Fitting a nanobody to a lysine-rich face of a HicB antitoxin

How can a binder engage a surface crowded with lysines, whose side chains combine a positive tip with a long hydrocarbon stem? That is the problem posed by this type II toxin-antitoxin system HicB family antitoxin from Bacteroidota. All structures and binding outcomes here are computed, not measured.

Target: MRKLRAIISKGPEDYGAWIEKFPGVYGAGETVAEAKKNLKEGLKLYVKHNEVPDWLKNKEYVVIYKYDSQSFLNYFKGIFTNAALERLSGINQRQINHYATGRKKPRPEQLKKLEIGIHKLAGELLAVEL

Starting nanobody: QVQLVESGGGLVQAGGSLRLSCGASGTISLFQDLGWYRQASGKQRELVASIDNGWIIDYADSVKGRFTISRDNAKNTVYLQMNSLKPEDTAVYYCKAARVSGVDASAYWGQGTQVTVSS

Modelled complex:
């Protein structure tokens, strides 16, 4: 299964999304969700209007999203409170808020704490039965 | 680990309708992409319709306006409503699910269901 790496980043006015191997395919939006949607529509149009490999035409791939910290925090703020993110990551709520607003940029170790916390939660959620 | 089972195929006259179902043993809301593919005798498998976890739907040009893909996450089922069927729609139809889990990417395929459209 091929992997396409899509980058999500907060710009000055909006969010941008692009695929590393397809720099001409870009999505923008006022939200991360909108940017991702527009990226996928852009890729669909690219495939329709260009000669592409069969695996791309037949969607024989998955998309791996890499978020900058601001994009990640704003995309998931409707799901996670800052208190929940602190509980998951060990990063205090004030720092999480600074990362979400772009006032501070987290160091790689802080990004790793966030990533480990959300991956641990994902594993626990998969084990839930109701 | 994830099993996909297609149903709803069969023999139908041109102009008729069929509804394909794909039941999953796993939780389909975890899949990044769900789709229907078909393979006519002697041809390569082709995408018919897909629906992603962000609700982007894509159709092959040959089926637009006639086929509708949908999903029911609560029932772990993906559907393909096929209307105005033509003999060229005759194929084995396969359900596919793709997901990312950490660094792993996996695709799961059903065994297929035959659709035959007579003129």
């Amino acid at each position: 299964m091929r992997k396409l790496r899509a980058i999500i980043s907060k710009g000055p006015e909006d969010y941008g999304a692009w695929i590393e191997k397809f720099p001409g395919v870009y999505g923008a939006g006022e939200t991360v969700a909108e940017a991702k949607k527009n990226l996928k529509e852009g890729l669909k149009l690219y495939v329709k209007h260009n000669e592409v490999p069969d695996w791309l035409k037949n969607k024989e791939y998955v998309v791996i999203y890499k978020y900058d910290s601001q994009s990640f925090l704003n995309y998931f703020k409707g799901i996670f409170t800052n208190a929940a993110l602190e509980r998951l990551s060990g990063i205090n709520q004030r720092q999480i808020n600074h990362y979400a607003t772009g006032r501070k940029k987290p160091r790689p170790e802080q990004l790793k704490k966030l990533e480990i916390g959300i991956h641990k939660l994902a594993g626990e959620l998969l084990a839930v039965e109701l | 680990q994830v099993q996909l089972v297609e149903s709803g195929g069969g023999l139908v006259q041109a102009g008729g309708s069929l509804r394909l179902s794909c039941g999953a043993s796993g939780t389909i809301s975890l899949f990044q992409d769900l789709g229907w593919y078909r393979q006519a005798s002697g041809k390569q498998r082709e995408l018919v319709a897909s629906i992603d976890n962000g609700w982007i739907i894509d159709y092959a040009d040959s089926v637009k306006g006639r086929f509708t893909i949908s999903r029911d996450n609560a029932k772990n089922t993906v559907y393909l409503q096929m209307n105005s069927l033509k003999p060229e729609d005759t194929a084995v139809y396969y359900c596919k699910a793709a997901r990312v889990s950490g660094v792993d990417a996996s695709a799961y395929w059903g065994q297929g269901t035959q659709v035959t459209v007579s003129s």

Numbering is sequential along each chain, not by an antibody scheme. Each candidate makes replacements in the parent sequence, the best nanobody so far.

1. Q: Binder Leu30 (CDR1) touches target Leu126. In CDR2, Ser50 hydrogen-bonds to target Lys59, and Asp58 forms salt bridges with target Lys44 and Lys59. Would L30F/S50R/D58N change predicted binding?

A: Yes, it is predicted to be far weaker, and the parent stays. No reliable pose emerges. Adding a positive charge and removing a negative one beside lysines is probably unfavorable, though no single replacement can be blamed.

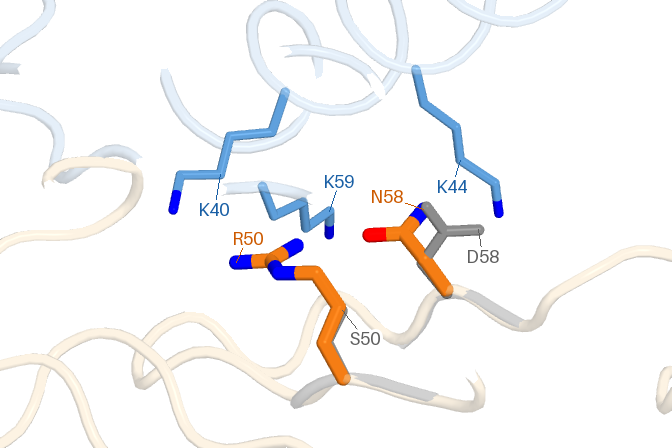
Binder D58N and S50R overlaid on the parent's pose near target Lys40, Lys44 and Lys59, with old side chains gray, new ones orange and target residues blue. The close-ups each come from a single predicted structure, whose polar contacts are dashed; the text follows the consensus of the predictions, so the two can differ.

2. Q: Binder Asp52 (CDR2) forms a salt bridge with target Lys40. Does predicted binding rise after D52K?

A: No, it falls sharply, and the parent stays. The complex cannot be modelled confidently, likely because an attractive charge pair becomes a repulsive one.

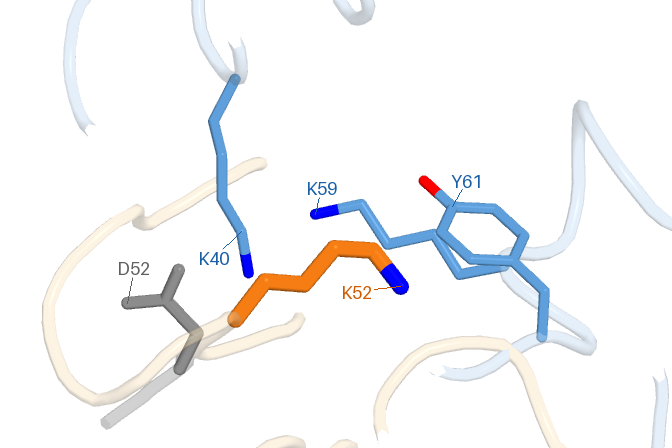
D52K overlaid on the parent's pose, with target Lys40, Lys59 and Tyr61.

3. Q: Binder Trp55 (CDR2) makes no lasting target contact. Is predicted binding preserved with W55G?

A: Preserved and improved, so W55G enters the parent sequence. Gly55 makes no lasting contact either, leaving the gain unexplained by contacts. Glycine may let the loop turn more easily.

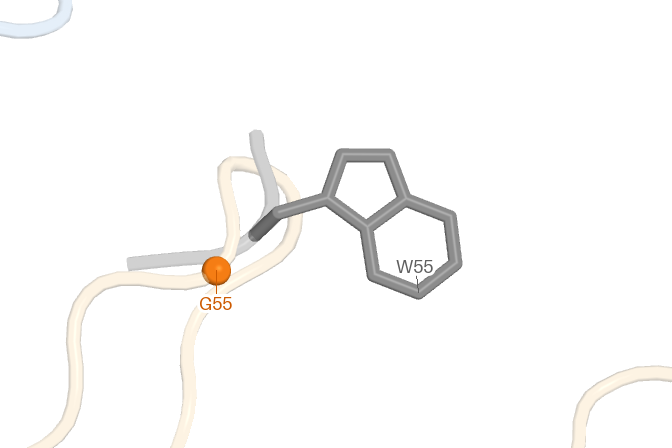
W55G, with no target residue close enough to draw.

4. Q: In this parent, neither binder Leu30 nor Asn53 (CDR2) steadily touches the target. Would L30M/N53A alter predicted binding?

A: Yes, it is predicted to weaken, and both are dropped. The pose is uncertain, and no lost contact accounts for the result.

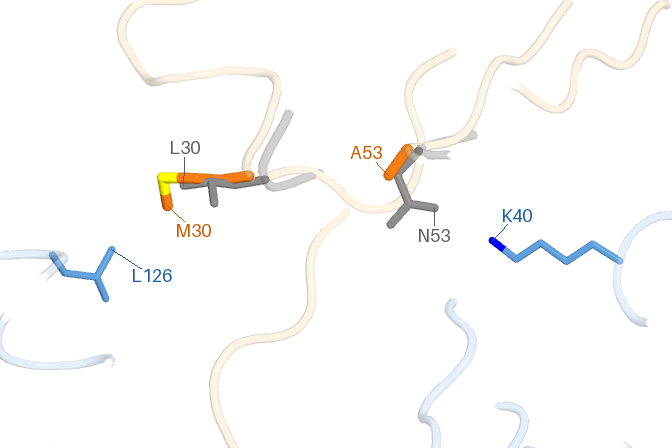
L30M/N53A, with target Lys40 and Leu126.

5. Q: Binder Asp33 (CDR1) grazes target Lys59, Asn53 has no steady partner, and Asp58 lies against target Lys44 and Lys59. Does D33A/N53D/D58P raise predicted binding?

A: No, it falls steeply, and the parent stands. No dependable pose is found. Losing two carboxylates near Lys59 may matter, as may proline's constraint on the backbone, but the effects cannot be separated.

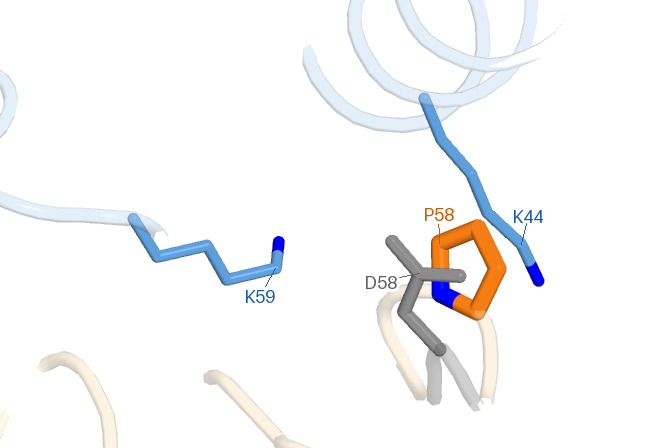
D58P overlaid on the parent's pose, with target Lys44 and Lys59.

6. Q: Binder Ala107 (CDR3) brushes target Met1. Does the A107L variant retain predicted binding?

A: No, it is reduced, and Ala107 stays. Leu107 rests against Met1, but binder Ala105 loses contact with target Lys3. The larger side chain may push the neighboring loop out of place.

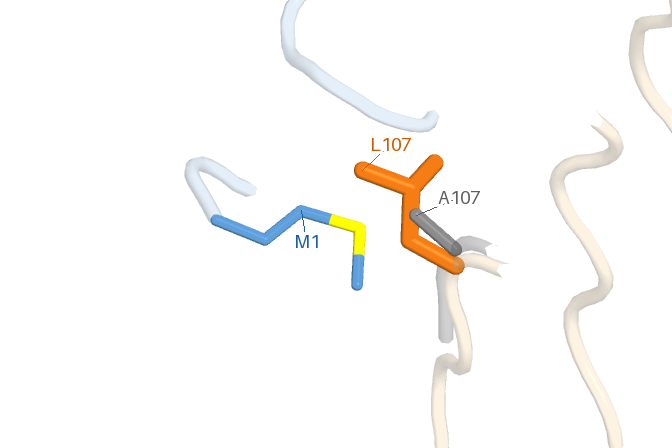
A107L, with target Met1.

7. Q: Binder Asn53 has no persistent target contact. Would N53Y on its own shift predicted binding?

A: Yes, it is predicted to be much weaker, and Asn53 stays. The pose is unreliable, and contacts offer no explanation. Since every candidate replacing Asn53 fares worse, it may help shape CDR2.

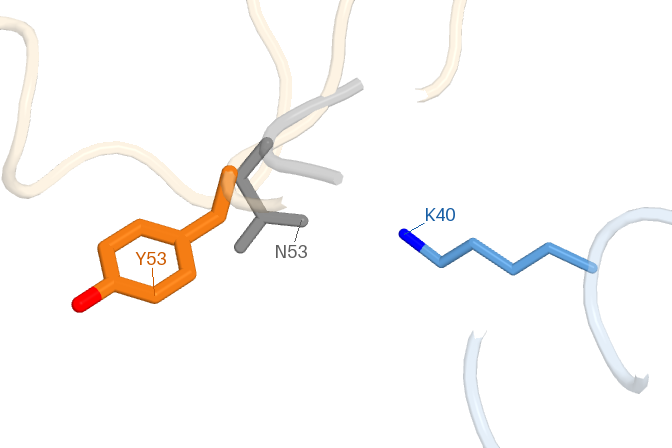
N53Y, with target Lys40.

8. Q: Binder Asp52 pairs with target Lys40, the Ile57 backbone hydrogen-bonds to target Lys44, and Asp58 contacts target Lys44 and Lys59. Does predicted binding increase with D52Y/I57G/D58Y?

A: No, it drops greatly, and the parent is kept. The binder finds no convincing placement. Tyrosines cannot supply the lost charges, and glycine may loosen the backbone, though their shares are unknown.

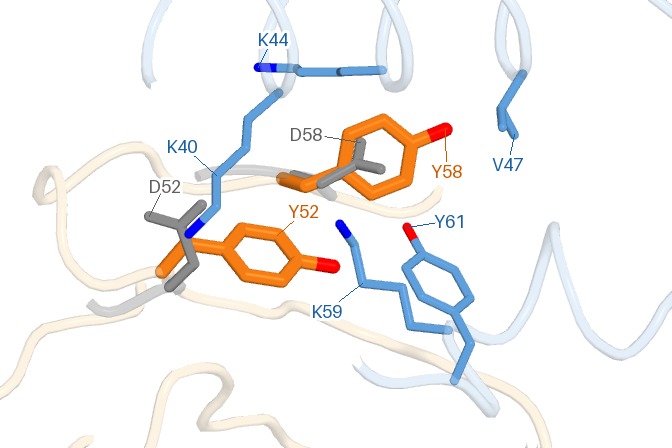
D58Y and D52Y overlaid on the parent's pose, with target Lys40, Lys44, Val47, Lys59 and Tyr61.

9. Q: Binder Asp52 offers its carboxylate to target Lys40. Is predicted binding maintained with D52I?

A: No, it is greatly reduced, and Asp52 stays. The pose is again uncertain. Isoleucine is neutral, which suggests that losing the aspartate is costly even without added repulsion.

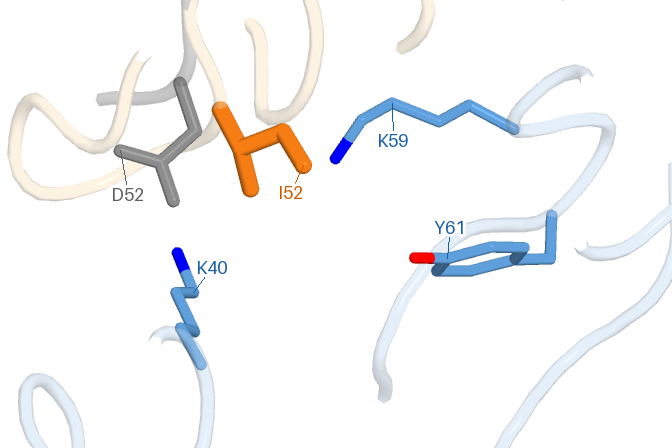
D52I overlaid on the parent's pose, with target Lys40, Lys59 and Tyr61.

10. Q: Binder Gly54 (CDR2) has no steady contact with the target. Would G54F make a difference to predicted binding?

A: Yes, it is predicted to be stronger, and G54F joins the parent sequence. Phe54 lies against Lys36, Lys37 and Lys40 on a target helix. Their hydrocarbon stems probably give the ring a nonpolar surface to cover, and their positive tips may also attract its face.

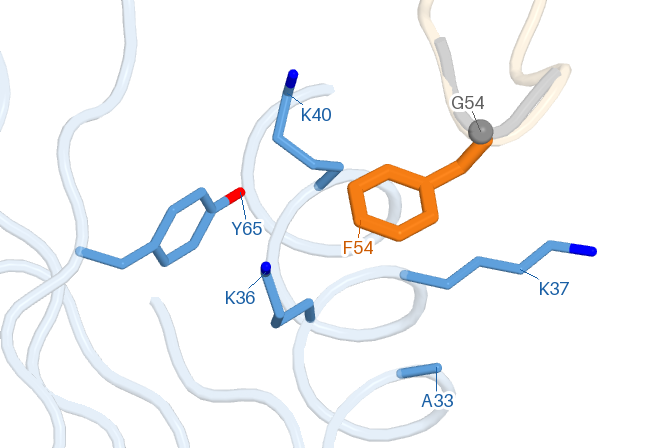
G54F, with target Ala33, Lys36, Lys37, Lys40 and Tyr65.

11. Q: Binder Lys96, at the base of CDR3, hydrogen-bonds to the backbone of target Lys59. Does predicted binding go up after K96E?

A: No, it falls sharply, and Lys96 stays. Glu96 only skims target Met1, and binder Gln32 loses its packing against target Val63. An acid might seem suited to this positive face, but the partner here is presumably a backbone carbonyl, which needs a hydrogen-bond donor.

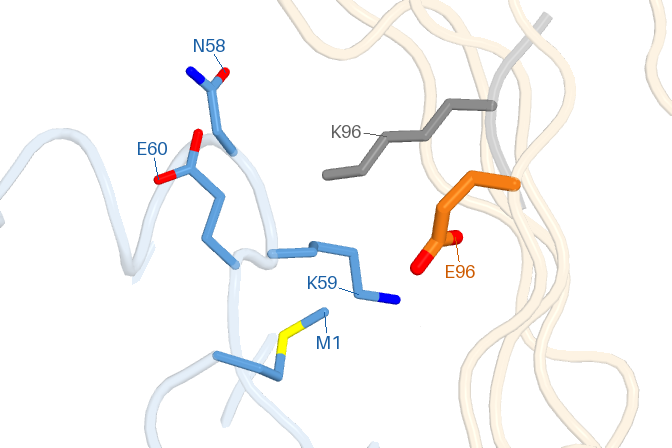
K96E, with target Met1, Asn58, Lys59 and Glu60.

12. Q: Binder Asp52 bridges to target Lys40, while Asp58 sits against target Lys44 and Lys59. Is predicted binding preserved with D52S/D58G?

A: No, it is much reduced, and the parent stays. No trustworthy pose results. These small residues should not crowd the interface, so missing charge is a likelier cause. Position 58's contribution is not isolated.

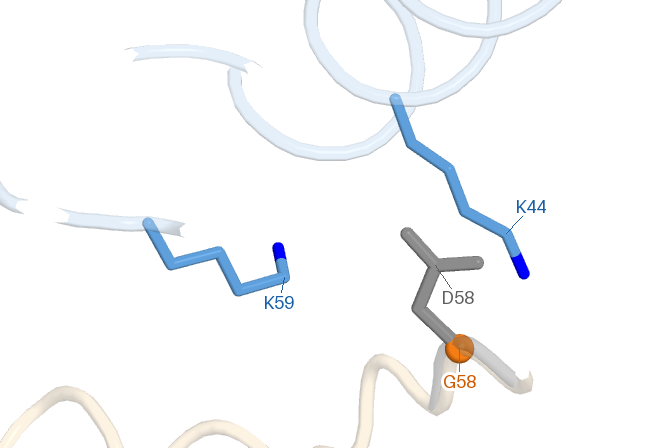
D58G overlaid on the parent's pose, with target Lys44 and Lys59.

13. Q: Binder Ile56 (CDR2) nestles against target Lys37, Lys40 and Glu41. Would I56V change predicted binding?

A: No, it is predicted to be essentially the same, and the parent keeps Ile56. Valine reaches the same residues, so isoleucine's extra carbon appears dispensable.

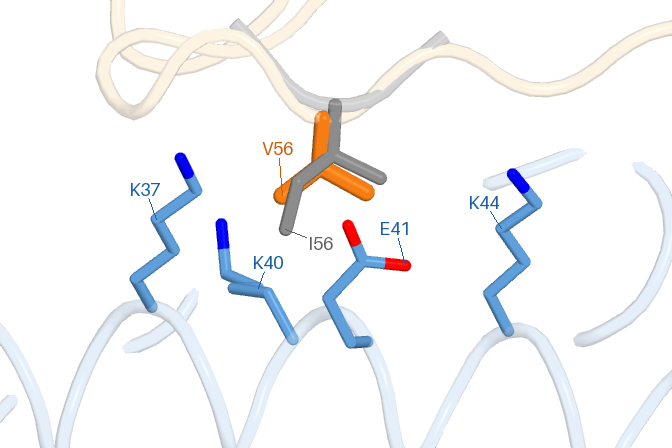
I56V, with target Lys37, Lys40, Glu41 and Lys44.

14. Q: In CDR3, binder Ala98 lightly touches target Met1 and Val62, and Val100 contacts target Val62 and Ile64. Does A98N/V100L raise predicted binding?

A: Yes, it rises, and both enter the parent sequence. Asn98 meets Met1 and hydrogen-bonds to the backbone of target Lys59 and Tyr61, while Leu100 keeps valine's partners. An amide suits exposed backbone and leucine suits a nonpolar strand, so either or both could be responsible.

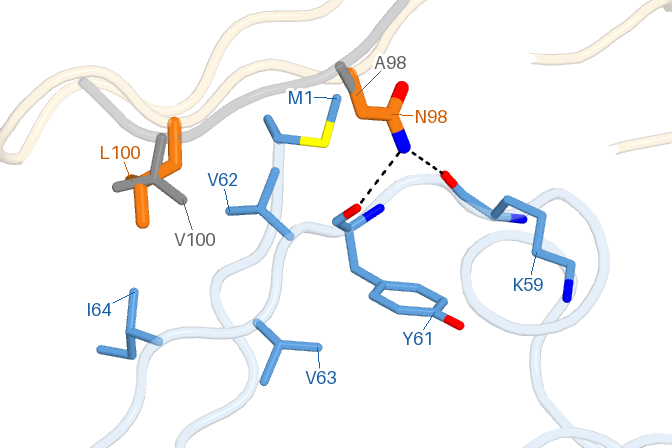
A98N/V100L, with target Met1, Lys59, Tyr61, Val62, Val63 and Ile64.

15. Q: Binder Ser50 now just grazes target Lys59, while Asn98 touches target Met1 and bonds to the backbone of target Lys59 and Tyr61. Does S50D/N98V preserve predicted binding?

A: No, it is greatly reduced, and both are dropped. Asp50 lies against Lys59, and the binder's Leu47 backbone gains a hydrogen bond to target Asn58. However, Val98 keeps only the Met1 contact, and binder Gln32 loses its hold on target Val62 and Val63. The lost backbone bonds plausibly outweigh the gains, though Asp50 may share responsibility.

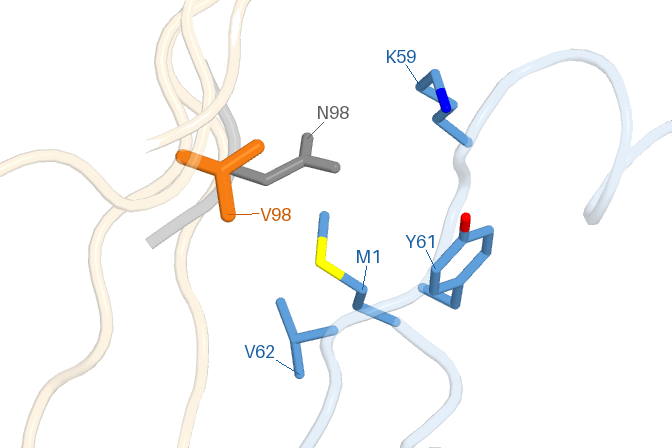
N98V, with target Met1, Lys59, Tyr61 and Val62.

16. Q: Binder Ile56 contacts target Lys37, Lys40 and Glu41. In CDR3, Arg99 brushes target Val62 and Ser106 brushes target Met1. Would I56V/R99I/S106A alter predicted binding?

A: Yes, it is predicted to be stronger, and all three are carried forward. The contacts remain alike and do not explain the gain. I56V alone made little difference earlier, which points tentatively to the CDR3 pair. Removing arginine's charge near a positive target may help.

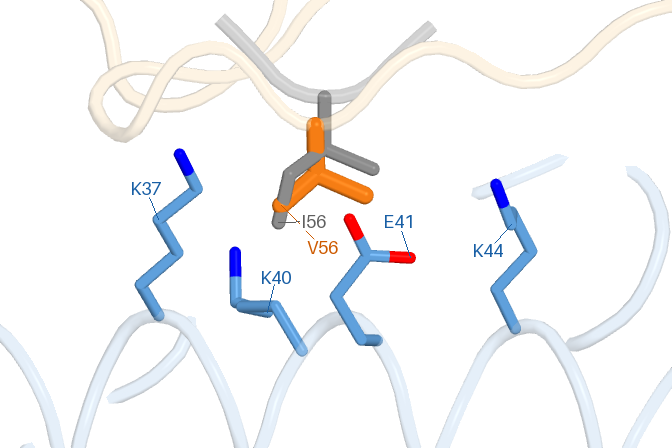
I56V, with target Lys37, Lys40, Glu41 and Lys44.

The best design overall carries G54F/W55G/I56V/A98N/R99I/V100L/S106A. It is predicted to bind far better than the starting nanobody, with a confidently modelled interface.

Final nanobody: QVQLVESGGGLVQAGGSLRLSCGASGTISLFQDLGWYRQASGKQRELVASIDNFGVIDYADSVKGRFTISRDNAKNTVYLQMNSLKPEDTAVYYCKANILSGVDAAAYWGQGTQVTVSS

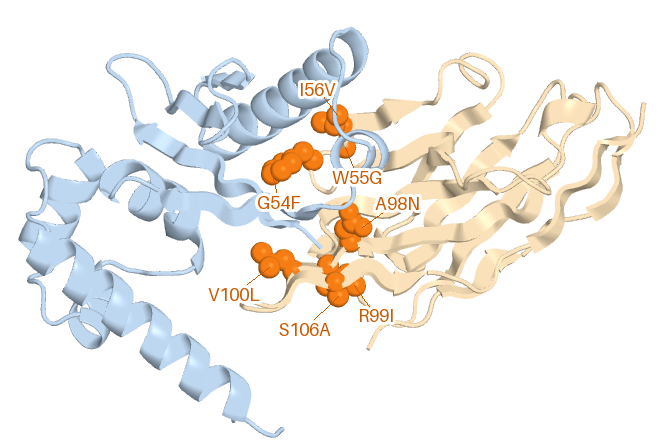
The final complex, with the target pale blue, the binder pale orange and side chains that differ from the start as orange spheres.

What does this target want from a binder? Along its helix, the predictions favor a CDR2 that serves both parts of lysine. Binder Asp52 pairs with target Lys40, and binder Asp58 finally pairs with target Lys48 and Lys59, although it is never replaced alone. An aromatic ring at binder position 54 and valine or isoleucine at 56 cover the lysine stems, with glycine preferred to tryptophan at 55.

Along the target's loop and strand, the predictions favor side chains that hydrogen-bond to backbone: binder Gln32 to target Val63, binder Tyr37 to target Asn58, binder Lys96 to target Lys59, and binder Asn98 to target Lys59 and Tyr61. Nonpolar binder residues complete the interface, with Leu100 against target Ile64 and Ala105 against target Met1, Lys3 and Val62.

The predictions disfavor removing the CDR2 aspartates, replacing binder Asn53, enlarging Ala107 to leucine, or trading a backbone hydrogen-bond donor for an acid merely because the target is rich in lysine.